# Mutating a nanobody against a DUF493 domain-containing protein

The target was a DUF493 domain-containing protein from Cyclobacteriaceae.

Target sequence: MMKKEFNKAAFKEKLDEQTSFPALYMFKFIVPSGKEDEVRGLLPKHEVVFKESAKGTYVSATIKAMMRDSQSIIEVYERASKIEGIISL

Starting nanobody, numbered sequentially along the chain: EVQLVESGGRLVRTGGSLRLSCAASGSMSGVKFLGWFRQAPGKEREVVALIRRSDGSSWHADFVKGRFTISRDNAKNTVYLQMNSLKPEDTAVYYCAAIQGSVLLAYWGQGTQVTVSS

Predicted structure:
Amino acid sequence: MMKKEFNKAAFKEKLDEQTSFPALYMFKFIVPSGKEDEVRGLLPKHEVVFKESAKGTYVSATIKAMMRDSQSIIEVYERASKIEGIISL
Amino acid sequence: EVQLVESGGRLVRTGGSLRLSCAASGSMSGVKFLGWFRQAPGKEREVVALIRRSDGSSWHADFVKGRFTISRDNAKNTVYLQMNSLKPEDTAVYYCAAIQGSVLLAYWGQGTQVTVSS
Repeated sequence: MMKKEFNKAAFKEKLDEQTSFPALYMFKFIVPSGKEDEVRGLLPKHEVVFKESAKGTYVSATIKAMMRDSQSIIEVYERASKIEGIISL
Repeated sequence: EVQLVESGGRLVRTGGSLRLSCAASGSMSGVKFLGWFRQAPGKEREVVALIRRSDGSSWHADFVKGRFTISRDNAKNTVYLQMNSLKPEDTAVYYCAAIQGSVLLAYWGQGTQVTVSS
């Protein structure tokens, strides 16, 4: 199955079906080394766990956050998409 | 649209090696990464390795570090996964992906089955 464009409504619907909010949500990202502060800025009051790649070119980032609703999760992904070189997992 | 075709998955013994291939065709506009993911029965799909289209830099998950290597052939629009020292835990369907910045926007191949027996 191929998906060309992000479908916010479908993703929001799936979150709402599978999750009772507020809920603990785990964000996972991969970013170029040096982007750690931009990732911290996504959810400034939450701890980010970073792990460096073997070559040091990329870091993986994990944020566990209590999210109010599905829309707040989508807004994090939208802000994350502006970080150059990021992959949201 | 992007089309991805995986090949190379088969049954191998523990300790063996395989090389997976993924041929990409169609418009690659907006695709920033190519990658390999895997999904074992009853488990979530997980990232194995990624390669950035712009500069060829790569990232590998900790659970495969030293055993698997992602690479590419730009002339053929093909990405590879060299898999060495295979373990039964590596048994999964392996998917190729073309990623625009989120797996929610990715194009996915059909998958190729890798089975590692004792």

All structures and effects on binding described here were computed by a prediction model, and none was measured in a laboratory.

## Trial 1: S57G/L104Y

Checked in silico, S57G/L104Y looked like a downgrade from the starting design, which remained the baseline. The binder's Ser57, in CDR2, had packed against and hydrogen-bonded to target Tyr58, while Leu104, in CDR3, had rested on target Phe6 and Phe11. The variant could not be placed reliably on the target. Glycine removes a hydroxyl and tyrosine brings a bulkier, more polar group to a hydrophobic patch, so either could have been responsible.

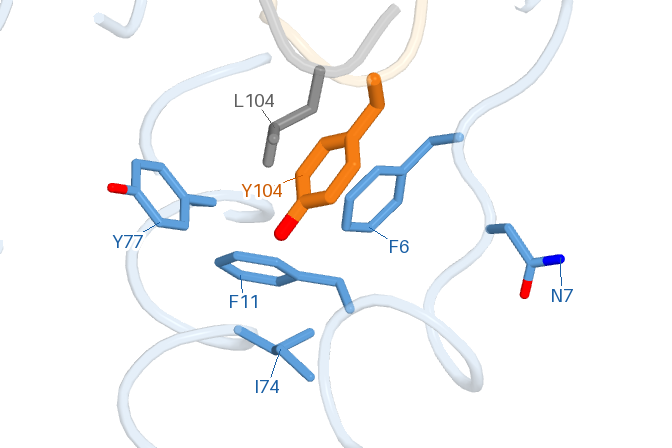
L104Y is overlaid on the earlier pose, with the old side chain gray, the new one orange, and target residues including Phe6, Phe11 and Tyr77 blue. Here and below, any dashes link polar atoms that lie close in one sampled model; the text follows the consensus of the predictions, so the two can differ.

## Trial 2: V103Q/L104F

Predicted binding by the V103Q/L104F variant trailed far behind the baseline. In CDR3, Val103 had paired its backbone with target Ser88 and leaned against target Leu89. No dependable binding mode emerged after the mutations. Glutamine may have supported the extended backbone less well than valine, or phenylalanine may have crowded the target's aromatic rings.

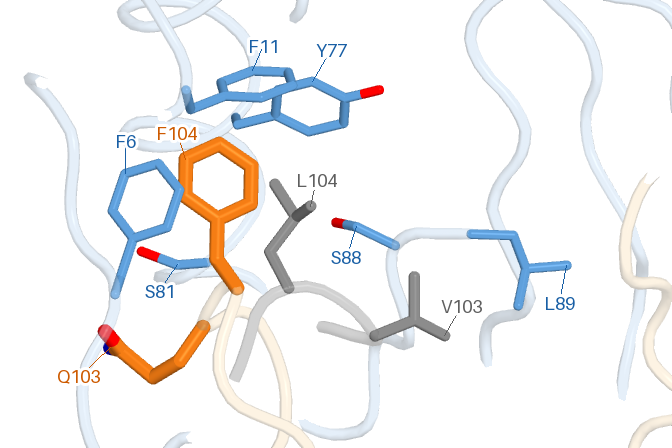
V103Q/L104F is superimposed on the earlier pose near target Phe6, Phe11, Ser88 and Leu89.

## Trial 3: G101I/A106Q

G101I/A106Q was evaluated for its effect on binding, and the prediction was strongly unfavorable. In CDR3, Gly101 had hydrogen-bonded backbone to backbone with target Ser88, whereas Ala106 had only grazed target Lys3. The variant's position on the target was uncertain. A branched side chain might obstruct such close backbone pairing, although neither mutation was tested alone.

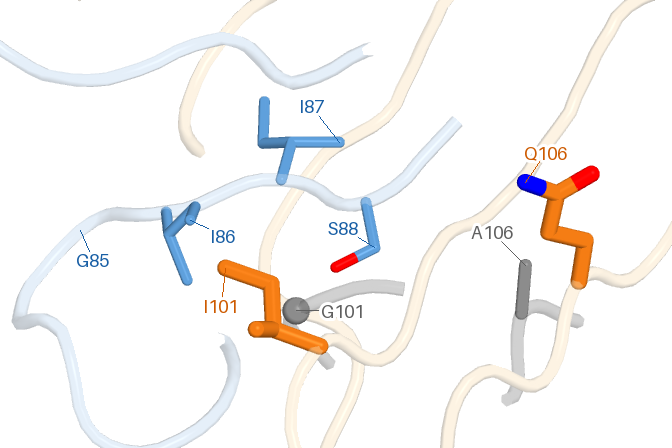
The G101I/A106Q variant is shown with target Gly85, Ile86, Ile87 and Ser88.

## Trial 4: L104I

With L104I, the nanobody was expected to bind about as before, so the baseline stood. Isoleucine kept this CDR3 position against target Phe11 but exchanged Phe6 for Tyr77, and framework Lys65 lost contact with target Ala54. One hydrophobic contact apparently substituted for another.

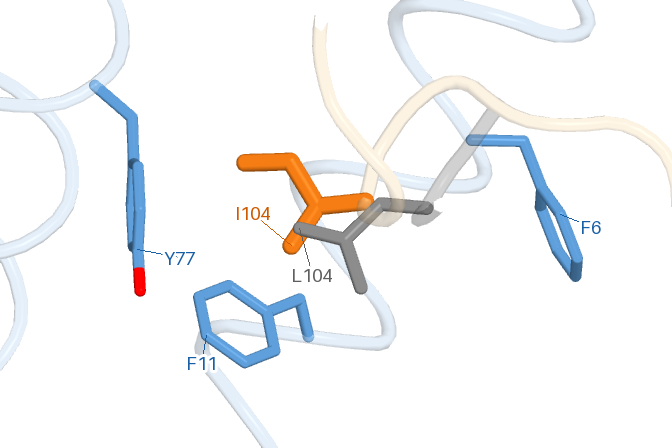
L104I appears beside target Phe6, Phe11 and Tyr77.

## Trial 5: R52N/L105G

What R52N/L105G did was boost predicted binding greatly, making this variant the baseline. In CDR2, Arg52's salt bridge with target Glu84 gave way to a hydrogen bond from Asn52 to Tyr58, on a target strand. In CDR3, Leu105 had lain against target Phe6, while Gly105 merely brushed target Lys4. Binder Phe33 also lost its packing on target Gly85.

The design thus improved despite surrendering attractive-looking contacts. Perhaps the shorter side chains let the loops settle with less strain, but the gain could not be assigned to either mutation.

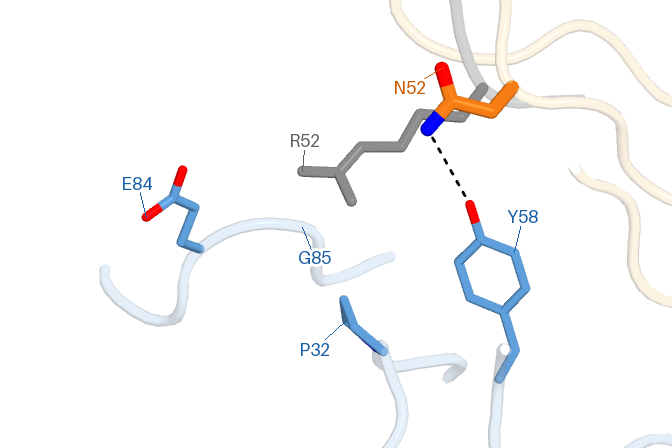
R52N is shown among target Pro32, Tyr58, Glu84 and Gly85.

## Trial 6: L104I

When it came to L104I in this background, modelled binding stayed about where it was. Binder Leu104 now reached target Phe6, Phe11 and Tyr77, whereas isoleucine packed only against Phe11. The narrower contact did not explain the unchanged outcome, though the isomers' matching size and hydrophobicity may have mattered. Leucine was retained.

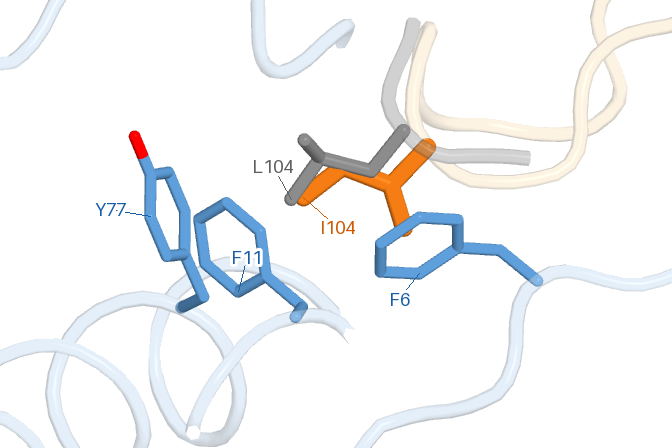
L104I is drawn with the rings of target Phe6, Phe11 and Tyr77.

## Trial 7: I99M

Checked computationally, I99M looked like an upgrade, and it joined the baseline. Ile99, in CDR3, had scarcely reached target Ile87, but methionine packed against it. The longer, flexible side chain probably closed a gap beside this hydrophobic loop residue without introducing a charge.

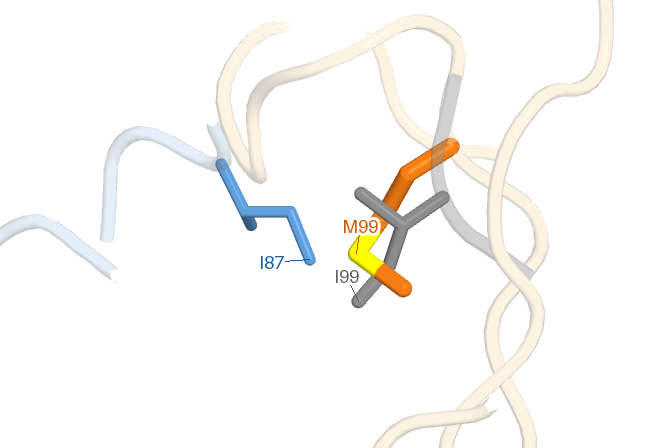
I99M is shown next to target Ile87.

## Trial 8: F33Y/M99I

Computed binding by the F33Y/M99I variant resembled that of the baseline, and the pair was not kept. In CDR1, Tyr33 preserved phenylalanine's contacts with target Tyr58, Gly85 and Ile87 and added a hydrogen bond to the Gly85 backbone. Restoring Ile99 largely gave up that position's contact with target Ile87, and binder Leu50 parted from target Ile30. Gains and losses may have cancelled, though this pair alone could not establish that.

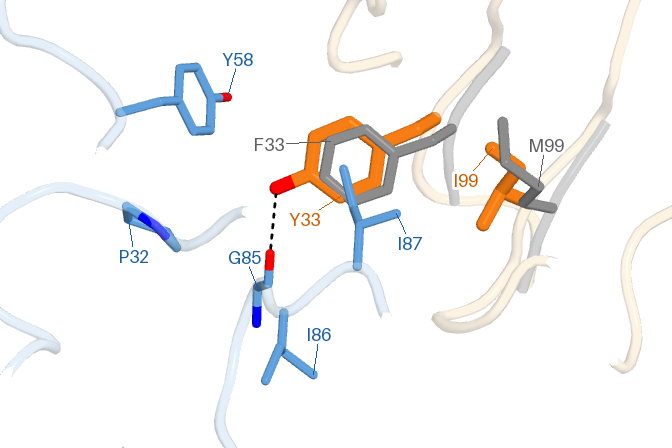
F33Y/M99I appears with target residues including Tyr58, Gly85 and Ile87.

## Trial 9: S58L

S58L was assessed for its effect on binding, and the computed verdict was unfavorable. Ser58, in CDR2, had made only glancing contact with target Tyr58, and leucine did little more than skim target Lys55 and Tyr58. Binder Leu50 also lost its packing with target Ile30. The larger hydrophobic group seemingly found nowhere to bury itself at this edge of the interface.

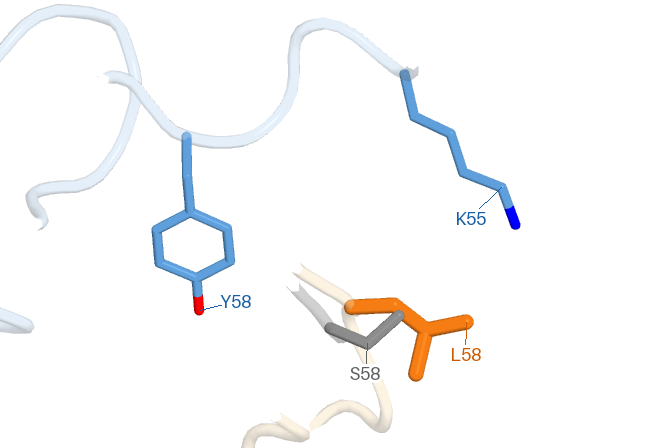
S58L is shown near target Lys55 and Tyr58.

## Trial 10: S102L

Carrying S102L, the nanobody was predicted to bind less readily. Ser102, in CDR3, had hydrogen-bonded to the backbone of target Ser88. Leucine replaced that bond with packing against target Phe6, Tyr77 and Ser88, while binder Phe33 lost touch with target Tyr58. The extra hydrophobic contact apparently could not make up for losing a small polar residue between the backbone-pairing positions.

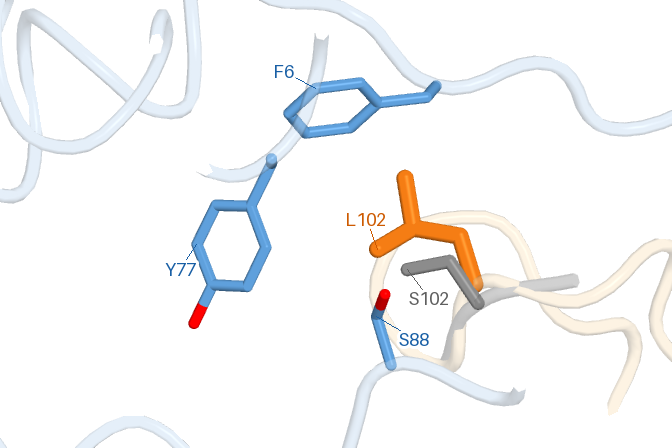
S102L is drawn alongside target Phe6, Tyr77 and Ser88.

## Trial 11: F33Y

On its own, F33Y essentially left predicted binding as it was, and Phe33 stayed. The CDR1 ring again packed against target Tyr58, Gly85 and Ile87, with an added hydrogen bond to the Gly85 backbone. That bond may only have repaid the cost of taking the hydroxyl out of water. Because tyrosine brought no clear benefit alone, it remained uncertain why losing Met99 had been tolerated in trial 8.

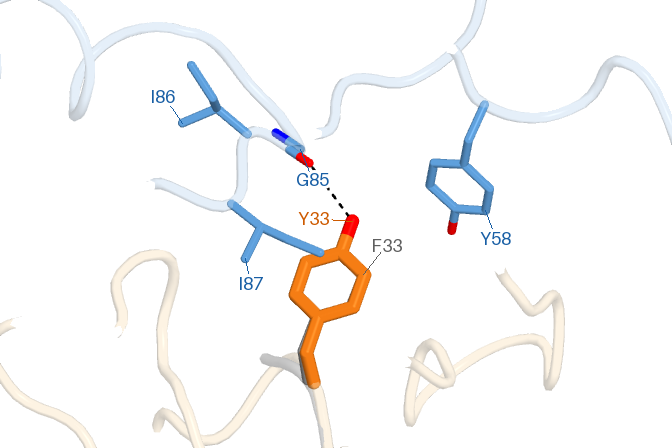
F33Y is shown with target Tyr58, Gly85, Ile86 and Ile87.

## Trial 12: S58T

As for S58T, expected binding held roughly level, and the baseline was unchanged. Where the CDR2 serine had just brushed target Tyr58, threonine hydrogen-bonded to target Lys55. Peripheral hydrogen bonds compete with water and often add little. Together with S58L, this suggested that the position suited small polar residues.

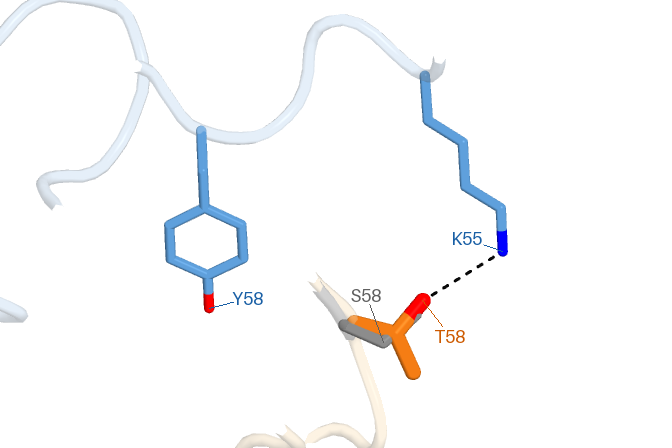
S58T appears beside target Lys55 and Tyr58.

## Trial 13: L104P

In silico, L104P looked like a severe downgrade. The CDR3 proline still contacted target Phe6 and Tyr77 but exchanged Phe11 for Ser88, and binder Val103 lost its backbone hydrogen bond to Ser88. Binder Phe37 and Leu50 also separated from target Leu89 and Ile30, respectively. New packing of binder Ser102 on target Ser81, and of Val103 on target Phe6, did not compensate. Proline's constrained backbone probably distorted the segment that paired with the target.

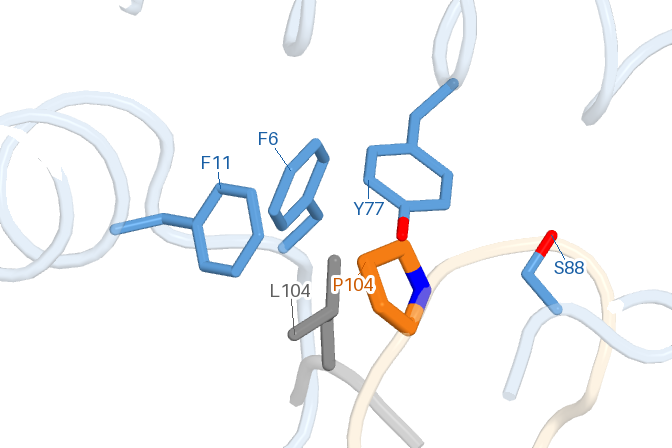
L104P is shown among target Phe6, Phe11, Tyr77 and Ser88.

## Trial 14: G105A

Modelled binding by the G105A variant surpassed that of the baseline, and the mutation was carried forward. Gly105, in CDR3, had lain at the limit of contact with target Lys3, Lys4 and Phe6. Alanine nestled against Lys4, Glu5 and Phe6 in that N-terminal loop, although binder Phe33 lost its packing on target Tyr58. The methyl group plausibly filled a shallow space while reducing the flexibility of CDR3.

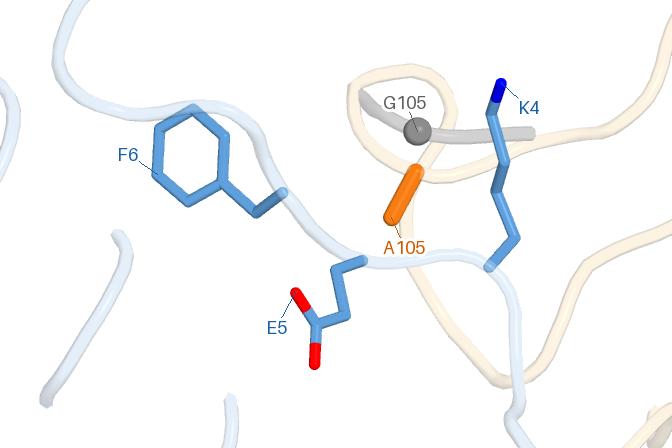
G105A is drawn with target Lys4, Glu5 and Phe6.

## Trial 15: L50M

L50M was evaluated for its effect on binding, and the prediction was neutral, so leucine stayed. Leu50, in CDR2, had bridged target Ile30 and Ile87, while methionine kept only Ile87. Binder Trp59 gained packing against target Ser60, and Asn52 lost its hydrogen bond to target Tyr58. The contacts seemed to have been redistributed without a net benefit.

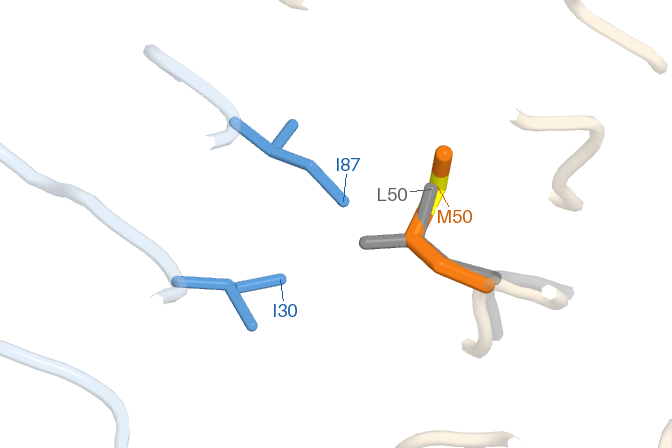
L50M is shown near target Ile30 and Ile87.

## Trial 16: S102H

With S102H, the nanobody was predicted to bind far less readily. In this baseline, Ser102 only lightly touched target Ser88, and histidine packed against it. Elsewhere in CDR3, Ala106 gained a backbone hydrogen bond to target Lys4, but Leu104 lost contact with target Tyr77. As with leucine at position 102, added bulk may have displaced the loop, though the contacts did not fully explain so large a drop.

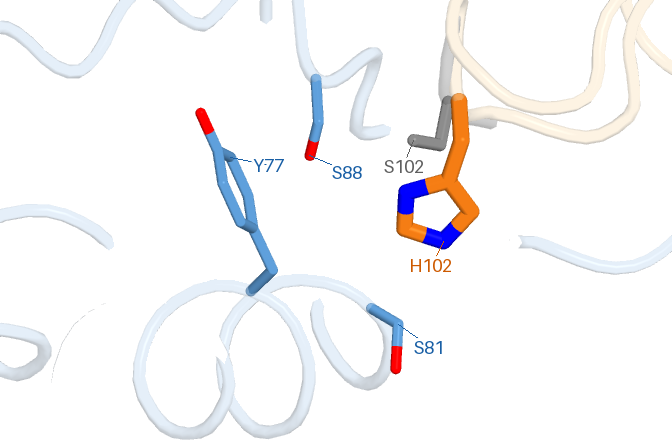
S102H appears with target Tyr77, Ser81 and Ser88.

## Trial 17: F33R

What F33R did was sharply reduce predicted binding. Phe33, in CDR1, had rested against target Ile87, and with arginine the model found no convincing arrangement of the complex. Since tyrosine had been tolerated here, the likely problem was replacing an aromatic ring with a flexible, charged side chain beside a hydrophobic residue.

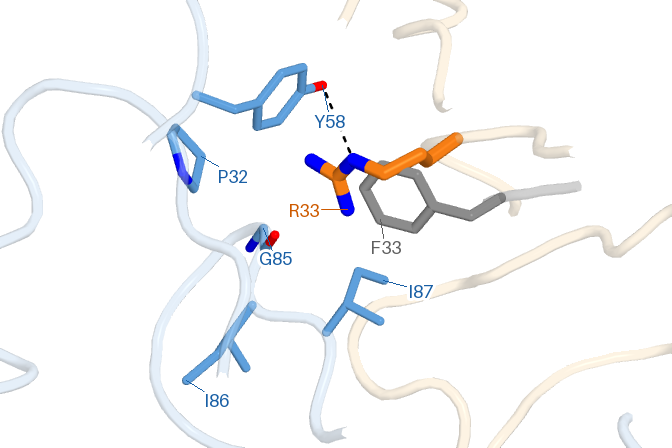
F33R is shown with target residues including Tyr58, Gly85 and Ile87.

## The design carrying R52N/I99M/L105A

The best design overall was the baseline set in trial 14, which was predicted to bind far better than the start and had a confidently modelled interface. It carried R52N/I99M/L105A, with position 105 having passed through glycine.

Final sequence: EVQLVESGGRLVRTGGSLRLSCAASGSMSGVKFLGWFRQAPGKEREVVALINRSDGSSWHADFVKGRFTISRDNAKNTVYLQMNSLKPEDTAVYYCAAMQGSVLAAYWGQGTQVTVSS

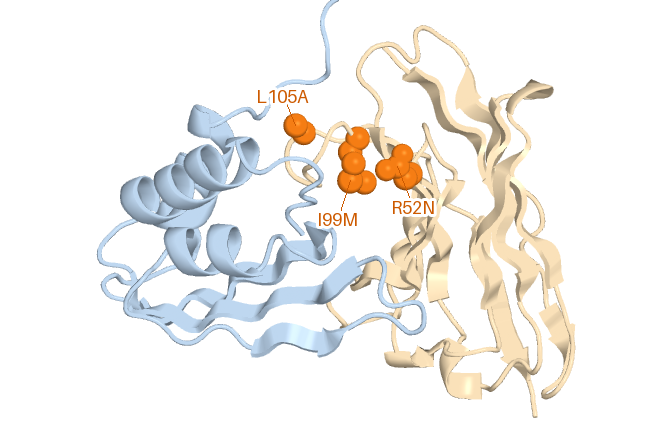
The whole final complex is shown with the target pale blue, the binder pale orange and the R52N/I99M/L105A side chains as orange spheres.

## What this target wants from a binder

The predictions favored a CDR3 that paired its backbone with target Ser88 through Gly101 and Val103, with a small serine between them. Position 104 suited leucine or isoleucine against the aromatic patch formed by the target's loop residue Phe6 and helical Phe11 and Tyr77. Alanine was preferred to glycine at 105, against the target's N-terminal loop, and methionine at 99 had the reach to meet target Ile87.

Around that same Ile87, the models favored an aromatic ring at binder position 33 and leucine or methionine at 50. Target Tyr58 was served by short polar side chains, with hydrogen bonds from Asn52 and Ser57. Binder Trp59 covered target Ile30 and Tyr58, and framework Phe37 and Val47 packed against target Leu89, although these binder positions were never varied.

The predictions argued against bulk at 102, proline at 104, arginine at 33 and leucine at 58. Aromatic residues at 104 and the mutations at 57, 101, 103 and 106 fared poorly too, but were tested only in pairs, so their individual effects remained uncertain. Extra hydrogen bonds from 33 or 58 brought no clear advantage. The single mutations that improved predicted binding both added modest nonpolar packing where the binder had been almost out of reach of the target.